The target is bacterial 7,8-dihydroneopterin aldolase.

Target sequence: MTDRLLLDDVRFYGQHGVTPAEREVGAWYSVDAELGIDLSAACVSDDLAATIDYHRVAQRIVEIGTGPPVNLIERLAGMIAESLLREFPARDVRVRVRKLTPPLGFIGTPGVELMRTR

Starting nanobody, numbered sequentially along the chain: QVQLVESGGGLVQAGGSLRLSCAASGNISNILIMGWYRQTPGSQRELVATIYLYPGFPAGNTNYVDSVKGRFTISGDNAKNTVYLQMSSLKPEDTAVYYCNLIQPDETTIPTTHYWGQGTQVTVSS

A model of the two together, with the target as the first chain:
């Protein structure tokens, strides 16, 4: 079973980072999420109860991202993946978090991608 | 250009209360975050509290530094481009210059612009 619900480019502004100066500046973040779920029933029934409501997934991602600051984007991605698996009927999730910053000398858009299973 | 004007600072005895206000004026677009920072001489500026004001979801999310949780409350009036900090149970270690901060999007791509007030002194006597 390989059906997946996709959300791309869920954005929020967050003040995450290790140093006080980094947290003060903040950044936009972009989150892509894939939730593994059997969509066969929803494809036939046209019933929201037979799938995952992607509006609620997006809301949850933004709630986590605009919540208490964390040090690492790895931690942020982990919190999102854990919450999506716990709160939605997904068999597995793939979560990619990118920190969107103005162009800098060495790093343009650092990011992490996590996969988690029930 | 955006200007931030703080008011409401002053001298208060320990255990007392103050309410800070910060009014933003000028070329204000959709405000992302407003907040309060504080600084004592010889130290780095410290976050106190922030509030999300961006229209839509998630409006009104707040974050506080641990040392003020339960004592300080940040609130905003988006219609007046104003943020407030209600400070209660004040302690001598709360003595500092309090600065208002406003973050809003630039009209180009994804940069943001930060604005800072000139600061208002809060002094808590023991």

All structures and binding outcomes here are computed, so experiments might tell a different story.

What would you expect from swapping the binder's Y to N at position 52, I to T at 103, I to V at 110 and T to K at 112?

Prediction: Expect much weaker binding. The binder's Y52, I103 and T112 all lean on target Y13, while I110 meets target W28 and L100. The candidate finds no reliable pose, plausibly because so much around Y13 changes at once.

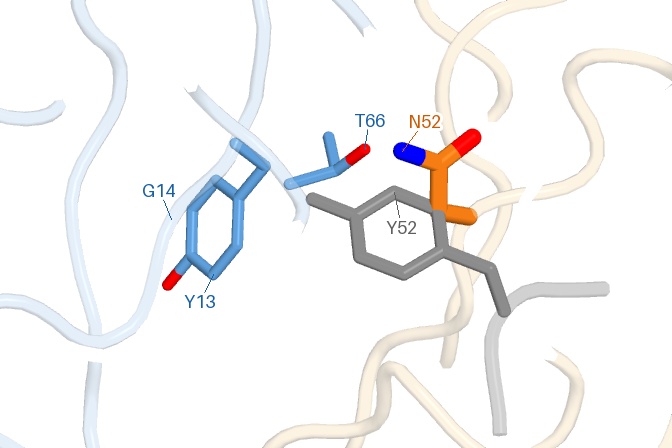
Y to N at position 52 beside target Y13, G14 and T66, with the old side chain gray, the new one orange and target residues blue. These views use one predicted model apiece and draw its polar contacts as dashes; the text goes by what most predictions agree on, which may be fewer bonds.

Does a candidate with I to A at position 33 and H to I at 114 bind more strongly than the incumbent, still the starting design?

Prediction: No, far more weakly, with no convincing pose. Alanine probably cannot reproduce I33's packing on target Y13 and Q15, and isoleucine's side chain cannot replace H114's hydrogen bond to the backbone of target V25.

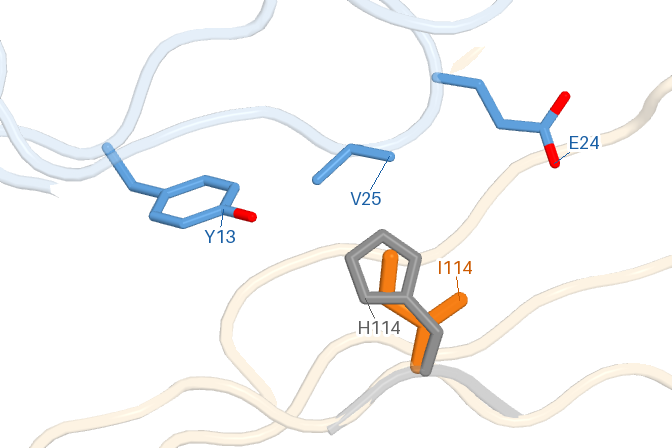
H to I at position 114, overlaid on the earlier pose, with target Y13, E24 and V25.

Do Y to V at position 52 and I to E at 103 make binding tighter or looser?

Prediction: Much looser, and the binder's placement is uncertain. Valine lacks the hydroxyl that Y52 offers the backbone of target Y13, and glutamate would put a charge where I103 packs against that residue. Either could be costly.

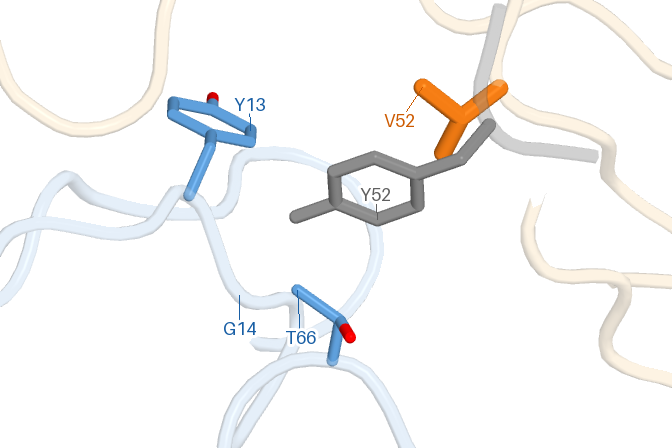
Y to V at position 52, overlaid on the earlier pose, with target Y13, G14 and T66.

What happens to affinity with I to N at position 33 and H to R at 114?

Prediction: It falls sharply, and no dependable pose emerges. Polar replacements fare as poorly as the earlier nonpolar pair, suggesting that I33's fit on target Y13, H114's on target V25, or both are hard to imitate.

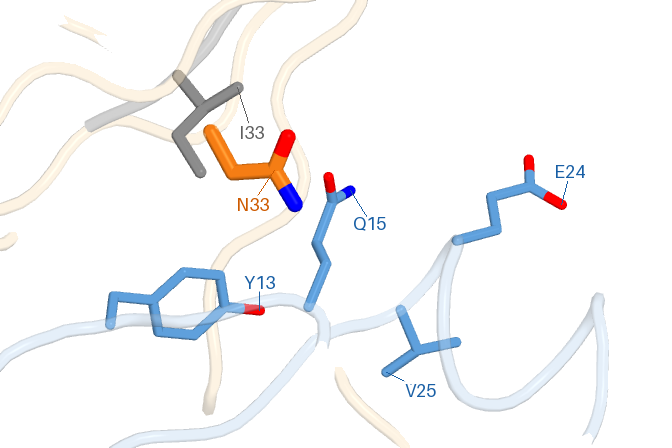
I to N at position 33, with target Y13, Q15, E24 and V25.

What would you expect from I to F at position 33 and P to D at 58?

Prediction: Expect much weaker binding, without a settled pose. Phenylalanine may be too bulky for I33's place beside target Y13 and Q15, while aspartate brings a charge where P58 rests on the target's nonpolar V62.

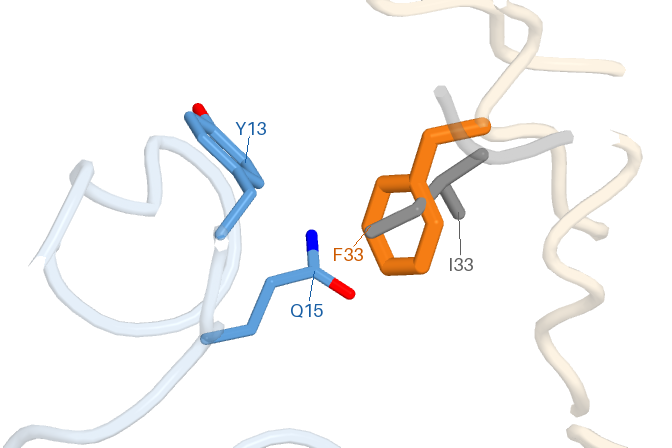
I to F at position 33, overlaid on the earlier pose, with target Y13 and Q15.

Is the candidate with Y to H at position 52 and G to L at 56 a stronger binder?

Prediction: Yes, stronger, and it becomes the incumbent. H52 keeps the packing on target T66 but lets go of target Y13, whose backbone now bonds to binder Y54. L56 only grazes target Q59, and binder N61 gains a hydrogen bond to the backbone of target E63. The benefit may lie in this rearrangement of neighbors.

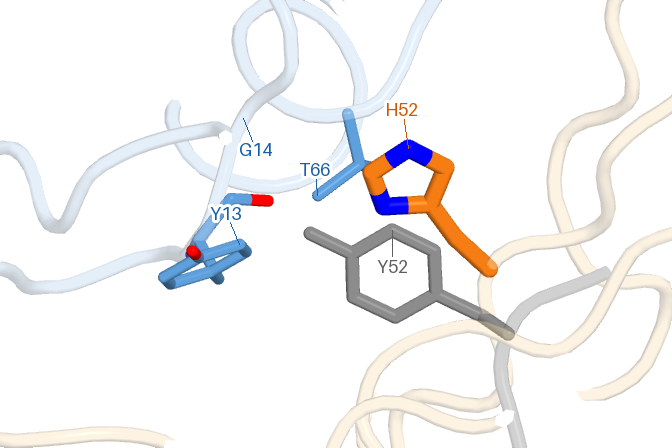
Y to H at position 52, with target Y13, G14 and T66.

Is the target held more tightly or more loosely after Y to R at position 54 and P to L at 111?

Prediction: Far more loosely. L111 picks up target P102, but R54 has no lasting partner. Losing Y54's hydrogen bond to the backbone of target Y13 may outweigh the new packing.

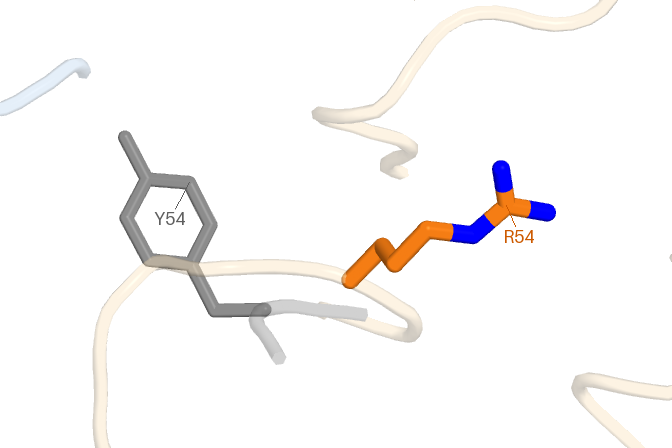
Y to R at position 54, with the old binder overlaid on the new pose.

How does affinity respond to P to L at position 111 with H to L at 114?

Prediction: It drops steeply, and the candidate cannot be placed reliably. P111 has no steady contact to lose, so suspicion falls on removing H114's bond to target V25, although L111 could also be harmful.

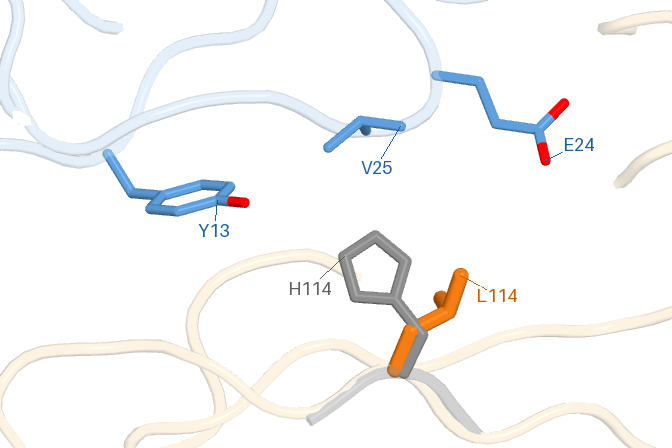
H to L at position 114, overlaid on the earlier pose, with target Y13, E24 and V25.

What would you expect from L to I at position 32, T to I at 50, F to L at 57 and I to L at 110?

Prediction: Expect weaker binding. Positions 50 and 57 keep their contacts, but I32 leaves target Y13 and W28, and L110 also leaves W28. Binder R45 loses its salt bridge to target E24. Even conservative swaps, it seems, can disturb distant contacts.

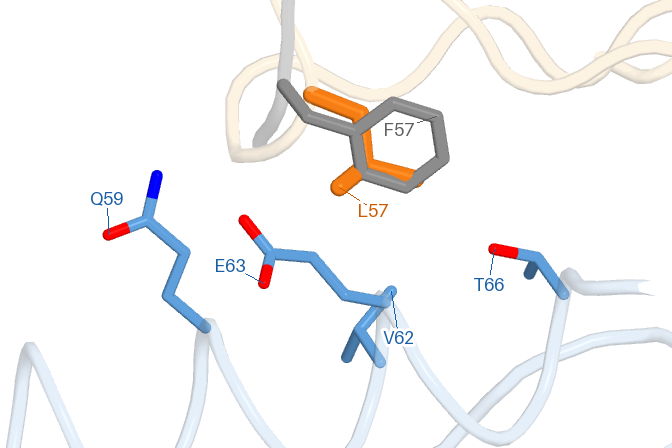
F to L at position 57, with target Q59, V62, E63 and T66.

Do Y to H at position 54 and T to A at 112 make a stronger binder?

Prediction: Yes, and both swaps are kept. H54 bonds to the target backbone at R11 instead of Y13 and packs against target F12 and V62, perhaps because a smaller ring fits better. A112 lacks threonine's hydroxyl but still touches target Y13, bonding to it through its own backbone.

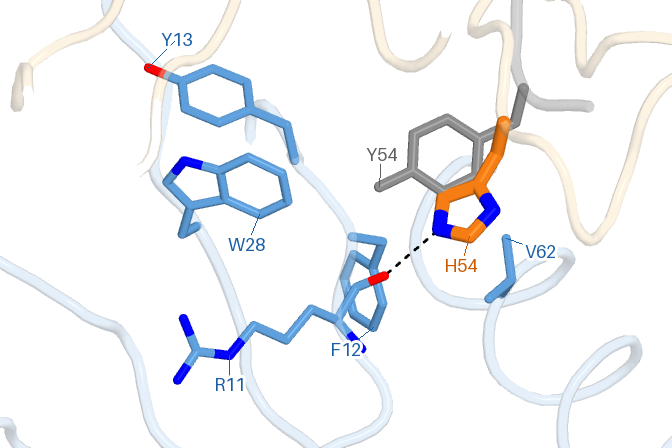
Y to H at position 54, with target R11, F12, Y13, W28 and V62.

Does P to I at position 105 tighten or loosen binding?

Prediction: It loosens greatly, leaving no trustworthy pose. P105 sits against target Y13 and W28. The larger, branched isoleucine may crowd those rings or reshape the binder's CDR3 loop.

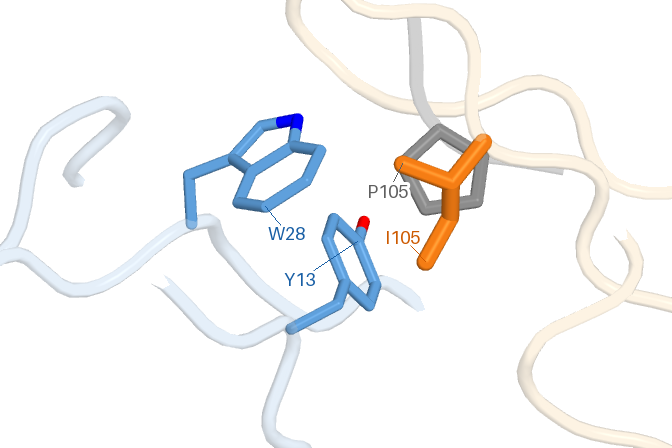
P to I at position 105, with target Y13 and W28.

What happens to affinity with I to K at position 31 and L to V at 56?

Prediction: It falls a long way. In the incumbent, I31 lies on target W28 and L56 spans target H55, A58, Q59 and V62. Neither replacement holds a contact. Valine is probably too short to reach that helix, and lysine may prefer solvent.

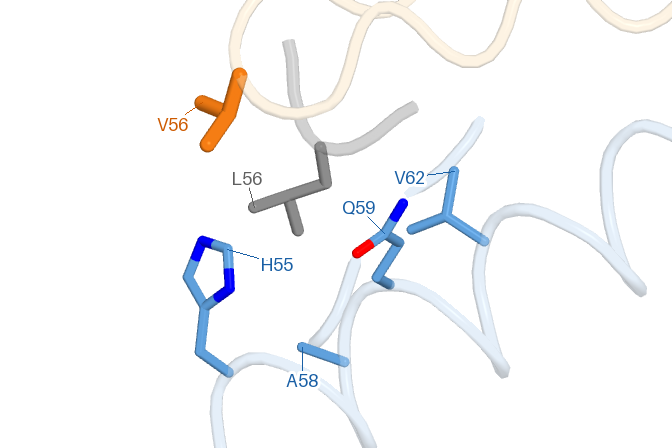
L to V at position 56, with target H55, A58, Q59 and V62.

What would you expect from H to Y at position 54, L to F at 56, E to P at 107 and A to V at 112?

Prediction: Expect weaker binding. The pose shifts, Y54 bonds to target Y13 rather than R11, and F56 loses leucine's hold on the helix. These look like the larger changes, since V112 still packs on Y13 and position 107 gives up only a faint touch on target W28.

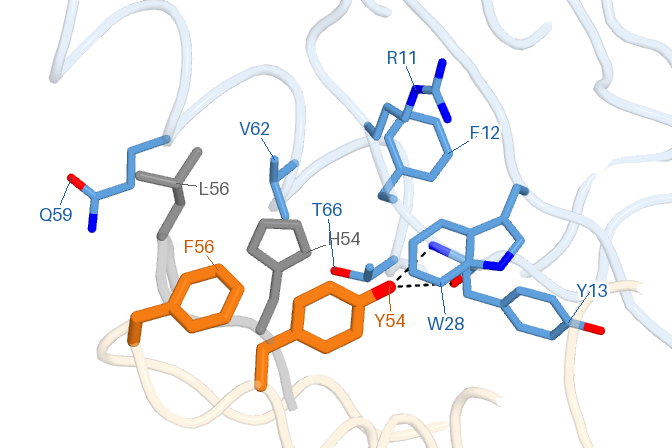
H to Y at position 54 and L to F at 56, with target residues including R11, F12, Y13 and Q59.

Is binding stronger with H to S at position 54, F to L at 57, I to L at 110 and A to V at 112?

Prediction: No, weaker. L57 covers more of the target helix and V112 stays on target Y13, but S54 retains none of histidine's contacts and L110 largely withdraws from target T101 and P102. The losses presumably dominate.

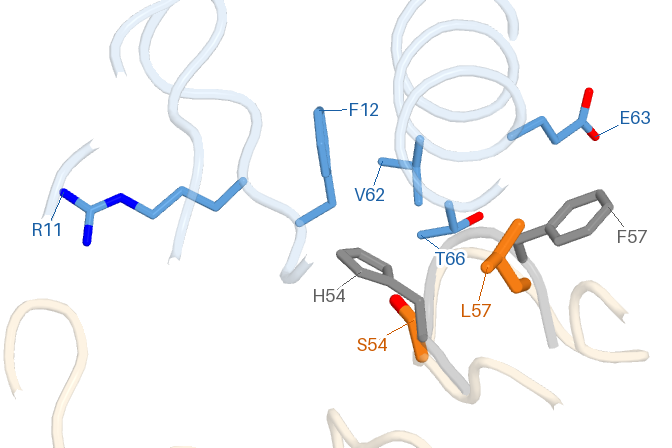
F to L at position 57 and H to S at 54, with target R11, F12, V62, E63 and T66.

Is binding tighter or looser with H to D at position 54 and H to R at 114?

Prediction: Much looser. D54 keeps only target V62, and R114 merely brushes target Q15 and E24. Both histidines' bonds to the target backbone, at R11 and V25, disappear, a likely source of the damage.

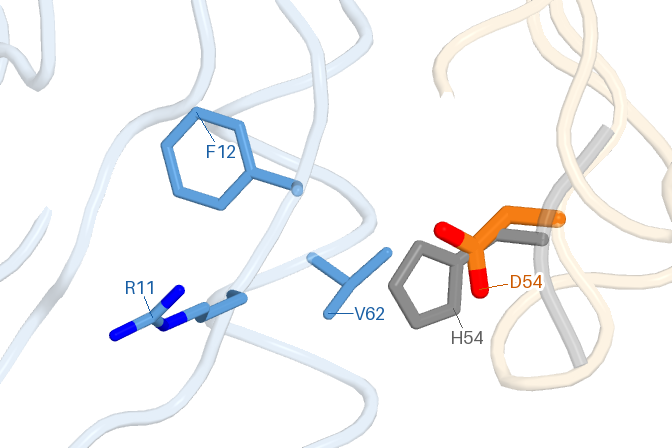
H to D at position 54, with target R11, F12 and V62.

What does F to L at position 57 do to affinity on its own?

Prediction: Affinity rises, making this candidate the incumbent. F57 touches only target E63, whereas L57 also reaches V62, suggesting a better fit to the helix. Elsewhere, binder L32 settles on target Y13 and W28 as I31 and P105 lose contacts. The same swap appears in two earlier losing candidates, where its companions may have hidden its value.

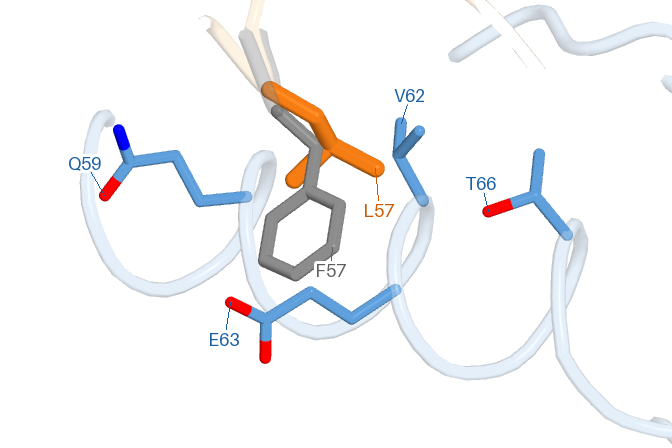
F to L at position 57, with target Q59, V62, E63 and T66.

What would you expect from L to Y at position 53, P to A at 105, I to G at 110 and P to D at 111?

Prediction: Expect stronger binding, so all four swaps stay. G110 forms a backbone hydrogen bond to target W28, which A105 skims. Yet Y53 and D111 have no stable partners, and the packing of I110 and P111 along target L100 to P102 is gone. The contacts alone do not explain the gain.

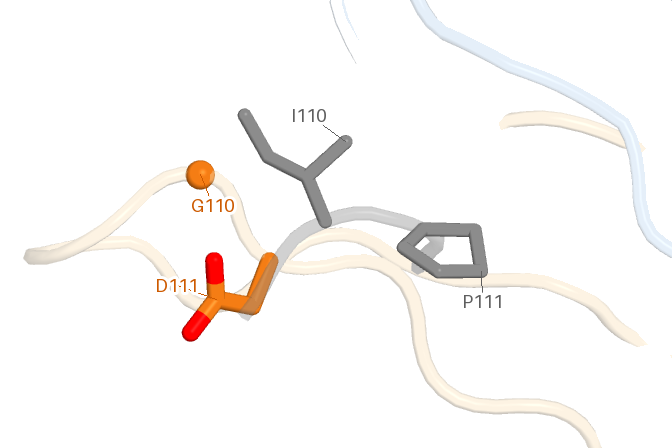
I to G at position 110 and P to D at 111, with the old binder overlaid on the new pose.

That candidate is the best overall, with a confidently modelled interface and far better predicted binding than the start. It carries H52, Y53, H54, L56, L57, A105, G110, D111 and A112.

Final sequence: QVQLVESGGGLVQAGGSLRLSCAASGNISNILIMGWYRQTPGSQRELVATIHYHPLLPAGNTNYVDSVKGRFTISGDNAKNTVYLQMSSLKPEDTAVYYCNLIQADETTGDATHYWGQGTQVTVSS

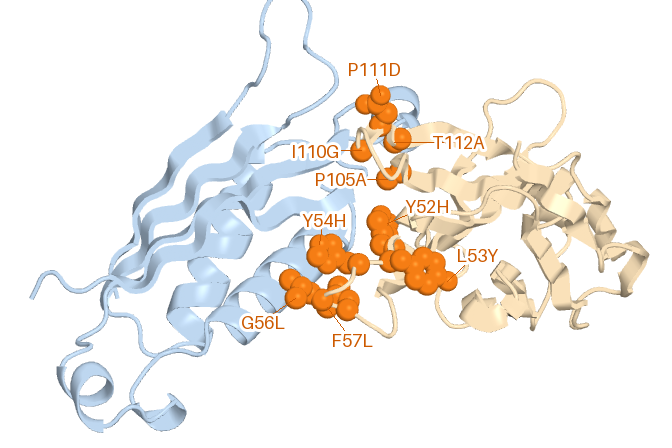
The final complex, with the target pale blue, the binder pale orange and side chains that differ from the start as orange spheres.

What does this target want? The predictions favor nonpolar cover for its Y13 and W28, supplied by binder L32, I33, I103 and A112, with G110's backbone bonding to W28. Along the target helix from H55 to T66, they favor leucines at binder positions 56 and 57, supported by H52 and hydrogen bonds from N61 and N63. Only L57's benefit is shown in isolation.

They also favor histidines at binder positions 54 and 114, which combine packing with bonds to the target backbone at R11 and V25. Around target E24, the binder's framework provides aromatic Y37 and W116 and positively charged R45.

The predictions argue against isoleucine at binder position 105 and, less certainly because those swaps come in groups, against replacing I33, H54, L56 or H114, or making position 103 polar.